The binder covers a surface formed by the edge of a β-sheet and the neighboring loops and helices of its target, a DSBA-like thioredoxin domain-containing protein from Bacillota. Its last strand pairs with that edge, while its N-terminal loop and first helix lie alongside.

Target sequence: MRMAIRLTVFSDFVCPFCYIGEGLVEKLRQEPDLGVEVTWMPFQLNPATPPEGLTLAEYFGGRMPPDRLAMMHAELKARAGAMGLPMDPPPFICNTRRAHELAEFARDRGRLDAVVLPLFQAYFVQGRNLYEERVLGEAAEAAGLDPVEALAAVREGRYADQVDERLALAGRYGIHSVPTFIVNERYKIVGAQPYEVLRDALRSIAQEG

Starting binder, a 72-residue minibinder: GVEDFVQDPGFYEDIKRVLREAGLTDEEIDRRFEEAYEKVKKNGEDAIVFETENVFIALHPDGTLSLIIKLN

Predicted starting complex, target first:
């Protein structure tokens, strides 16, 4: 029996737990009893990040001692690896605004799902800056979009208002951390929970109707 | 303490916000997390930190937290 579920995922491309969340979503799509309809929504962990990015030291400002950061990265790599996701977090944080604008360009053309993984992997696998036009153009091309048109849209700010509108939606749902999953507009599931916990929560919510 | 165990400090702060909104003092929050941490460490099993009809919070053996909230 297939149970329909609308899953709205608030996410940022520099968030390693959001990359894990992408893997969780893909695993959920394979469940035979769940009809998961997924849409990705933007969140910016640090909208003030400059175009060249910030080193991890600049970003954390001492809030994450090097030993703790190394442990977190090792656990993230292990968890991603268990799902078949390569992960090599780069030594910097980039500004994700343009990546989110590209995602809105892709959404308008029915290619949102196709662009999400390339954007995550440009950062978490290739260690590239998501603010750079070449990086965005390659992600657009990987998603089956015209990279020249996609980059023109980003340069011209054609999707800036859409990003702002969806960021405001995060505020209305009280989103303070990512990933956050809104399920059937009735439940908020916060964080990249263990797969079985997330799956079983979705099954219970779907049975409510 | 539990903060050294938990993998995502921003998410941990989000959970503390939820607990404060539910009326718990910082001391009660710390105690619940310490109790959950000790249960996980001792038994290797999930431990419920807080549960009401509308809120579910658990700590898992890998240091992952779960937070599920029923919206109005």
């Amino acid at each position: 029996m297939r149970m329909a579920i609308r899953l709205t995922v608030f996410s940022d491309f520099v968030c390693p737990f959001c990359y894990i969340g992408e893997g969780l979503v893909e695993k959920l799509r394979q469940e035979p009893d769940l009809g998961v309809e997924v849409t990705w929504m933007p969140f910016q962990l640090n909208p003030a990040t400059p175009p060249e990015g910030l080193t991890l030291a600049e970003y954390f400002g001492g809030r994450m001692p090097p030993d703790r950061l190394a442990m977190m990265h090792a656990e993230l790599k292990a968890r991603a690896g268990a799902m078949g996701l390569p992960m090599d977090p780069p030594p910097f944080i980039c500004n994700t605004r343009r990546a989110h604008e590209l995602a809105e360009f892709a959404r308008d053309r029915g290619r949102l799902d196709a662009v999400v993984l390339p954007l995550f992997q440009a950062y978490f696998v290739q260690g590239r800056n998501l603010y750079e036009e070449r990086v965005l153009g390659e992600a657009a091309e990987a998603a089956g979009l015209d990279p020249v048109e996609a980059l023109a849209a980003v340069r011209e700010g054609r999707y800036a208002d859409q990003v702002d509108e969806r960021l405001a939606l995060a505020g209305r749902y009280g989103i303070h951390s990512v990933p956050t999953f809104i399920v059937n507009e009735r439940y908020k599931i916060v964080g990249a929970q263990p797969y079985e916990v997330l799956r079983d929560a979705l099954r219970s919510i779907a049975q409510e109707g | 303490g539990v903060e050294d165990f938990v993998q995502d400090p921003g998410f941990y702060e989000d959970i503390k916000r939820v607990l404060r909104e539910a009326g718990l003092t910082d001391e009660e929050i710390d105690r619940r997390f310490e109790e959950a941490y000790e249960k996980v460490k001792k038994n290797g099993e999930d431990a419920i930190v807080f549960e009401t009809e509308n809120v579910f919070i658990a700590l898992h053996p890998d240091g992952t937290l779960s937070l599920i909230i029923k919206l109005n």

Every structure and every effect on binding described here is computed, not measured. Each variant is built on the best design so far, the incumbent, and compared with it. Edits always refer to the binder.

## Variant 1: Q7L

Binder Q7, in the N-terminal loop, rests against target F17 and hydrogen-bonds to target E75. Carrying Q7L, the binder is improved in predicted binding and becomes the incumbent.

Leucine gives up the hydrogen bond but touches target F17, M72, E75 and L76. Covering this largely nonpolar patch is probably worth more than the polar contact.

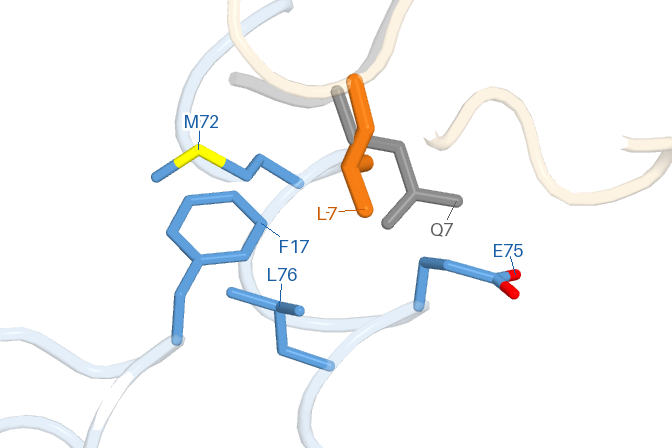
Q7L, with the old side chain in gray, the new one in orange and target F17, M72, E75 and L76 in blue. Here and below, any dashes link polar atoms that lie close in one sampled model; some don't hold up in repeat predictions, and the text doesn't count them.

## Variant 2: L7M, H60F, S66E, L67R

Binder L7 covers its patch, and H60 touches target P194 and V197. On the last strand, S66 hydrogen-bonds to target Q193, and L67 pairs its backbone with target V190. I'd call this set a heavy loser for predicted binding.

No reliable complex emerges. Two new charges on the pairing strand may be responsible, but the edits cannot be separated.

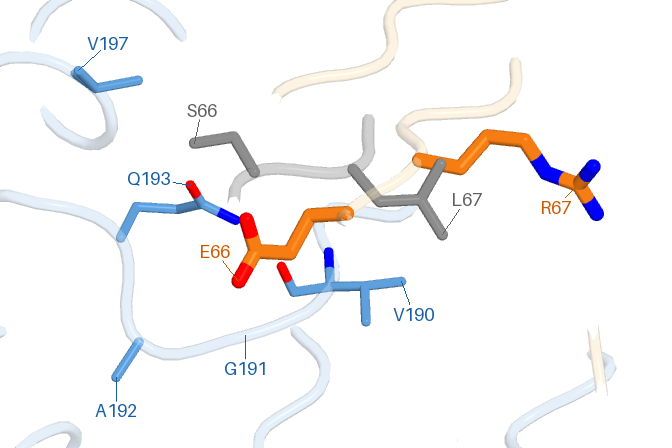
S66E and L67R, with target V190, G191, A192, Q193 and V197.

## Variant 3: L7Q, A22L, T52S

Binder L7 lies against target F17, M72, E75 and L76, while A22 and T52 have no lasting contact. This variant is predicted to bind more loosely.

Glutamine only grazes the patch, and the other two positions stay off the interface. Losing leucine is the likely cost, mirroring variant 1.

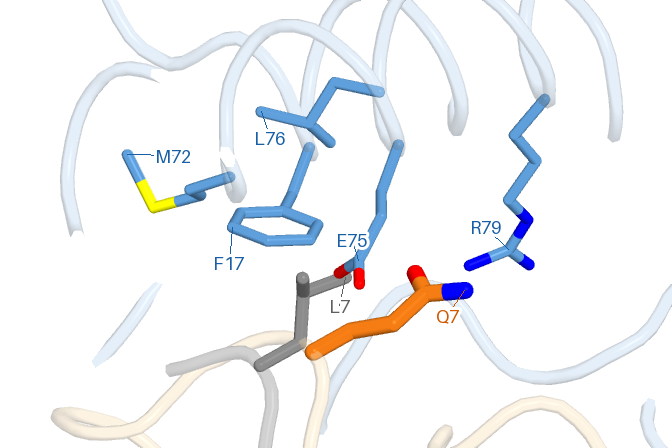
L7Q, with target F17, M72, E75, L76 and R79.

## Variant 4: V6I, L7K, P9L, D30E

On either side of binder L7, V6 makes a backbone hydrogen bond to target R68 and P9 touches target M64. D30 is off the interface. With these edits, the modelled interaction is far weaker than the incumbent's.

K7 forms a salt bridge with target E75 but abandons the nonpolar residues. Position 9 loses target M64, and the backbone bonds from positions 3 and 6 to target R68 disappear. The salt bridge apparently cannot offset a loosened loop.

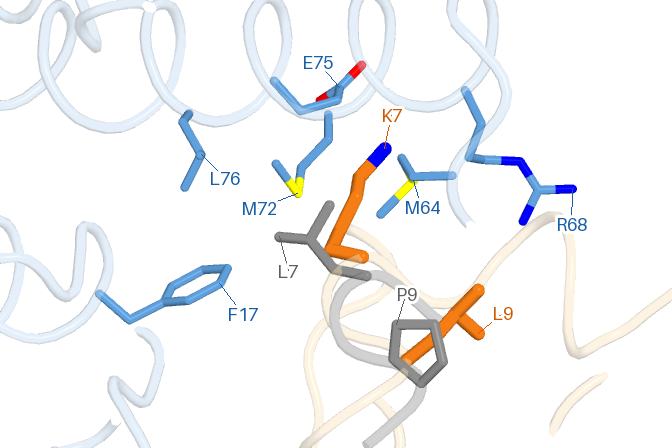
L7K and P9L, with target F17, M64, R68, M72, E75 and L76.

## Variant 5: H60V, T64F, I68K, I69Y

Binder H60 touches target P194 and V197, and T64 skims target R79, A192 and P194. I68 lies against target I189, and I69 pairs with target K188. The variant probably binds much less strongly, by prediction.

Its placement on the target is uncertain. Putting lysine against a nonpolar isoleucine is one plausible cause.

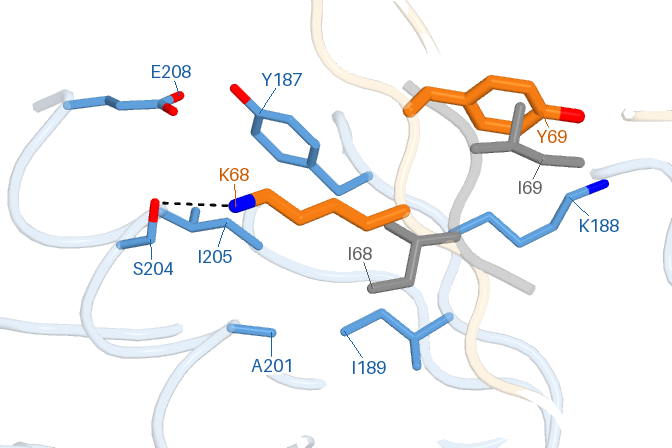
I68K and I69Y, with target Y187, K188, I189, A201, S204, I205 and E208.

## Variant 6: E3M, D4E, S66D, L67Y

Binder E3 makes a backbone bond to target R68, which D4 brushes. S66 and L67 hold target Q193 and V190, respectively. For this set, the computed verdict is strongly unfavorable.

No dependable pose is found. As in variant 2, positions 66 and 67 change together, which suggests a sensitive stretch without singling out either.

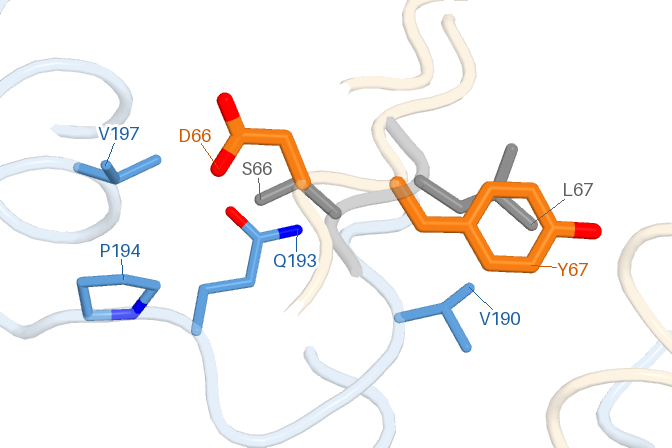
L67Y and S66D, with target V190, Q193, P194 and V197.

## Variant 7: D4E, L7Q, I15S, A22L

Binder D4 brushes target R68, L7 covers its patch, and I15 and A22 in the first helix make no sustained contact. Carrying these edits, the binder is impaired in predicted binding.

E4 is as peripheral as D4, and Q7 again meets the patch only lightly. The edit shared with variant 3 at the interface, L7Q, is the likeliest cause.

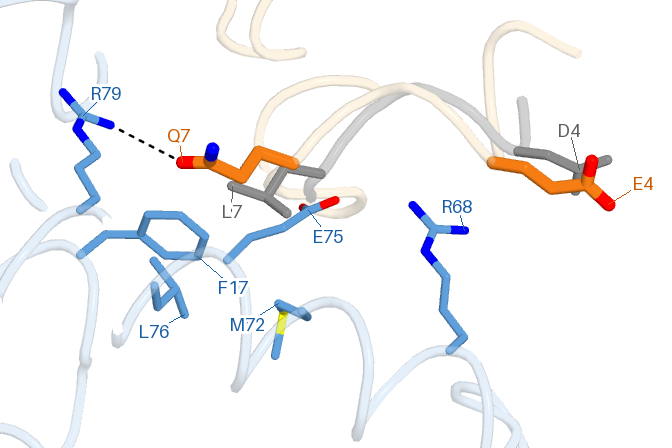
L7Q and D4E, with target F17, R68, M72, E75, L76 and R79.

## Variant 8: E13K, D62K, T64S

Binder E13 is off the interface. D62, in the loop before the last strand, forms a salt bridge with target R79 but sits near the like-charged target E75. T64 skims target R79, A192 and P194. I'd call this trio a winner for predicted binding, and all three edits carry forward.

K62 now lies against target E75, while S64 hydrogen-bonds to target R79 and touches target P194. K13 stays clear. Relieving charge repulsion while keeping R79 engaged may explain the gain, though neither edit is tested alone.

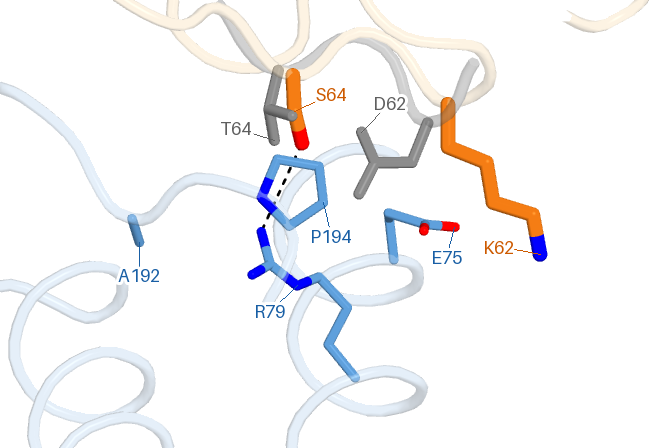
T64S and D62K, with target E75, R79, A192 and P194.

## Variant 9: L65Y

Binder L65, on the last strand, has only slight contact with target V190 and Q193. With L65Y, the binder is expected to bind far more loosely.

Tyrosine merely grazes target Q193, while binder S64 loses its bond to target R79 and S66 fits less closely against Q193. The larger ring may displace the strand, so even a residue with little direct contact can matter.

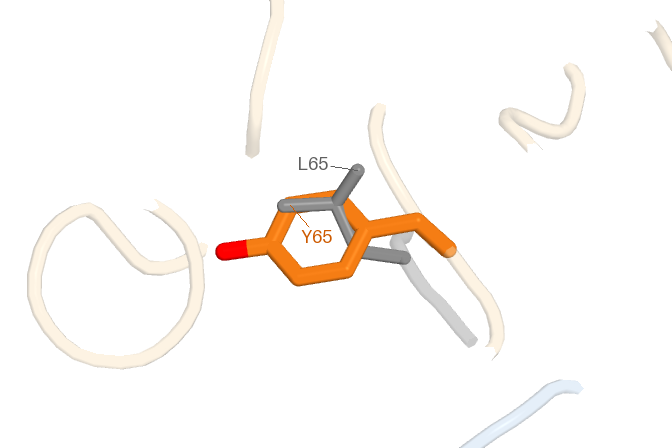
L65Y, with no target residue close enough to be drawn.

## Variant 10: F11M, H60L, S64D, K70W

Binder F11 touches target V190 and G191, and H60 touches target P194 and V197. S64 bonds to target R79, and K70 lies along target Y187. The edited binder forms a weaker predicted interaction than the incumbent.

M11 and W70 keep their partners, and D64 gains a salt bridge with target R79. However, L60 misses target V197 and K62 leaves target E75. These losses may outweigh the new charge pair.

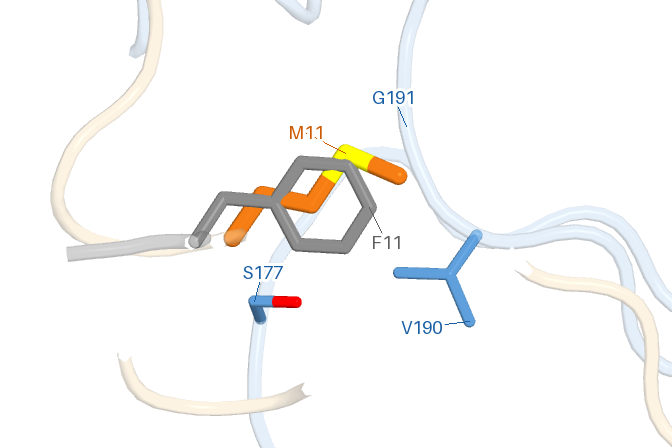
F11M, with target S177, V190 and G191.

## Variant 11: L7Q, K62D, S64T

In the incumbent, binder L7 touches target F17 and E75, K62 touches E75, and S64 engages target R79 and P194. The variant is predicted to bind much less strongly.

Q7 finds a hydrogen bond to target R79 but leaves F17. D62 only skims target P194, and T64 keeps P194 without bonding to R79. Undoing the interface edits of variants 1 and 8 together probably explains the size of the drop.

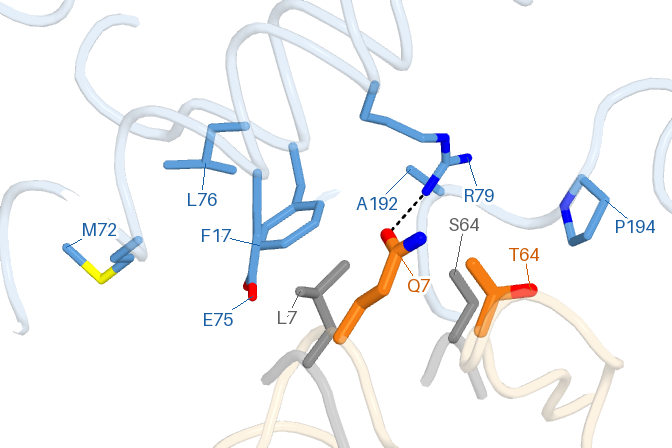
L7Q and S64T, with target F17, M72, E75, L76, R79, A192 and P194.

## Variant 12: V6M, D8Q, D14N, L67Y

Binder V6 bonds to target R68, and D8 rests on target F17. D14 touches target H176 and hydrogen-bonds to target S177, while L67 pairs with target V190. Here the modelled verdict is strongly unfavorable.

Y67 preserves the pairing and Q8 keeps its contact. But N14 loses its hydrogen bond, positions 3 and 6 lose theirs to target R68, and L7 leaves target F17. The damage seems to lie mainly in the N-terminal loop and first helix.

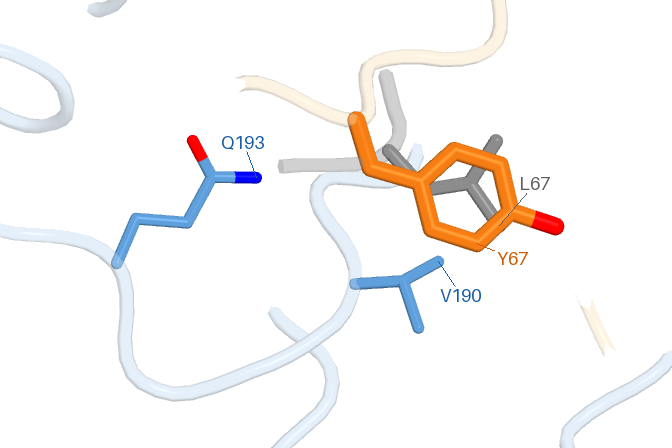
L67Y, with target V190 and Q193.

## Variant 13: D14S, K62N, L67Y, L71W

Binder D14, K62 and L67 engage target S177, E75 and V190, respectively. L71 nestles among target Y173, I182, R186, Y187 and K188, pairing its backbone with R186. Carrying these edits, the binder is severely impaired in predicted binding.

The complex cannot be modelled with confidence. Tryptophan may be too large for the leucine's pocket, although three other contacts change with it.

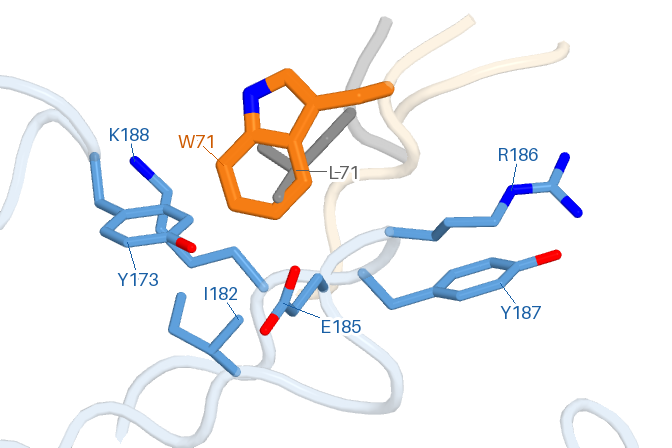
L71W, with target Y173, I182, E185, R186, Y187 and K188.

## Variant 14: V6I

Binder V6 hydrogen-bonds to target R68 through its backbone. I'd call V6I roughly neutral for predicted binding, so the incumbent stays.

Isoleucine keeps the bond, as one would expect of a similar side chain at a backbone contact. This also suggests that V6I alone does not explain variant 4.

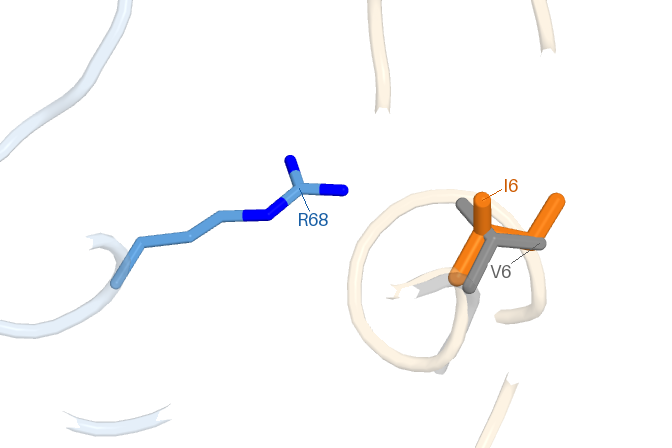
V6I, with target R68.

## Variant 15: G10N, F11L, F33L, S64L

Binder G10 and F33 make no persistent contact. F11 touches target V190 and G191, and S64 bonds to target R79 and touches target P194. This variant is predicted to bind more tightly, and it becomes the incumbent with all four edits.

N10 brushes target L45 and S177, L11 retains target V190, and L33 stays off the interface. L64 trades the hydrogen bond for a close fit against target R79 and P194. Nonpolar contact with the arginine's long stem and the proline ring may help, but no edit can take sole credit.

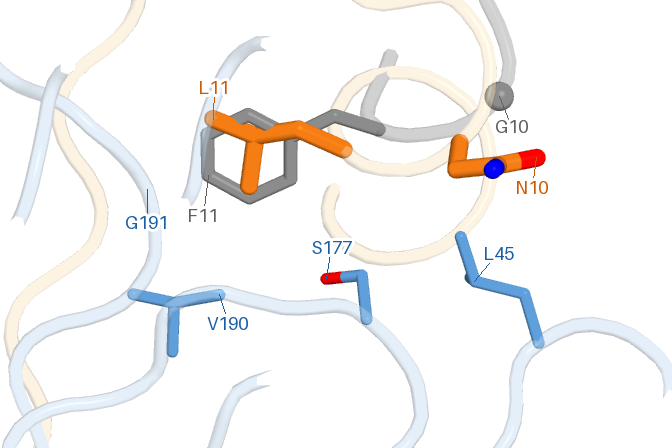
F11L and G10N, with target L45, S177, V190 and G191.

## Variant 16: L64Y

Binder L64 sits against target R79 and P194. With L64Y, the computed interaction about matches that of the incumbent, which is retained.

Tyrosine keeps both contacts and adds a hydrogen bond to target E75. There is evidently room for a ring, but the extra bond brings no clear gain, perhaps because water serves the glutamate equally well.

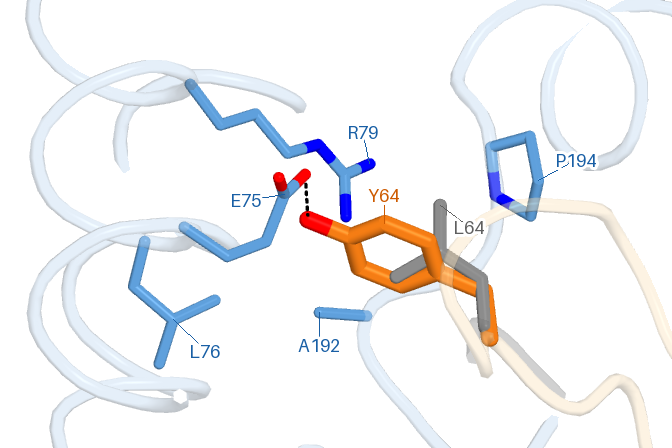
L64Y, with target E75, L76, R79, A192 and P194.

## Variant 17: L7F, L11R, L67K

Binder L7 covers the patch around target F17, and L11 and L67 both touch target V190. L67 also makes backbone bonds to V190 and target Q193. The variant is expected to bind far less strongly.

No trustworthy arrangement results. Two positive charges beside a nonpolar valine are a plausible cause, and the effect of phenylalanine at position 7 remains unknown.

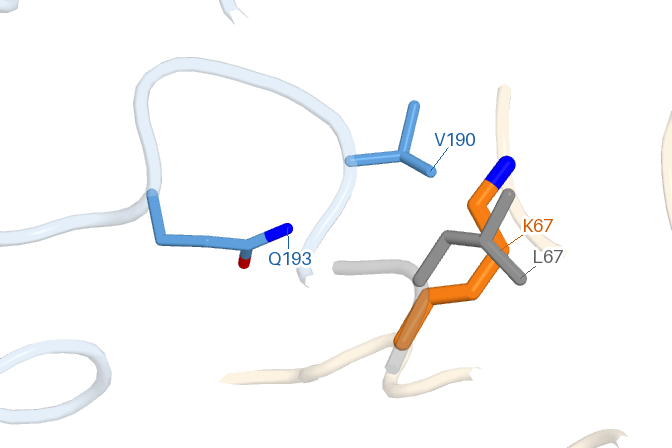
L67K, with target V190 and Q193.

## What this target wants

The best design overall is variant 15: GVEDFVLDPNLYKDIKRVLREAGLTDEEIDRRLEEAYEKVKKNGEDAIVFETENVFIALHPKGLLSLIIKLN

It differs from the start by Q7L, G10N, F11L, E13K, F33L, D62K and T64L. Its predicted binding is far better, and its interface is modelled with confidence.

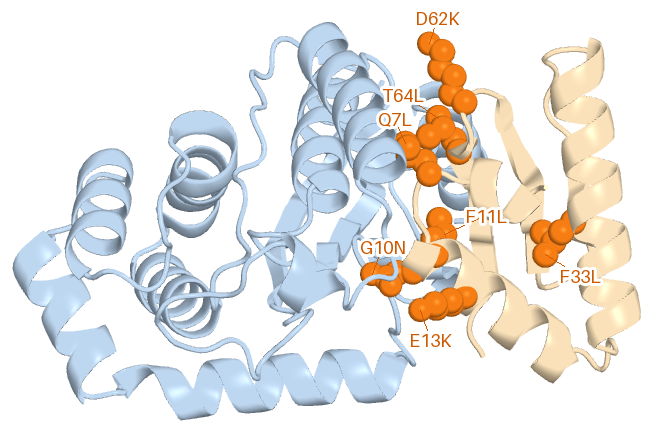
The final complex, with the target in pale blue, the binder in pale orange and side chains that differ from the start as orange spheres.

The predictions favor an intact strand pairing, with binder L67, I69 and L71 bonded to the backbone of target V190, K188 and R186. They favor keeping nonpolar side chains around it: L11 and L67 on target V190, I68 on target I189, and L71 in the pocket by target Y173 and I182. The best-supported single choice is leucine at binder position 7, over target F17, M72 and L76.

Near target E75 and R79, the favored design has lysine at binder position 62 and leucine at 64, where tyrosine does about as well. It also keeps polar anchors, from binder D14 to target S177, from S66 to target Q193, and from the N-terminal loop to target R68.

The predictions disfavor tyrosine at binder position 65. On the less certain evidence of combined edits, they also argue against new charges at positions 11 and 66 to 68, and against trading the leucine at position 7 for a hydrogen bond or salt bridge.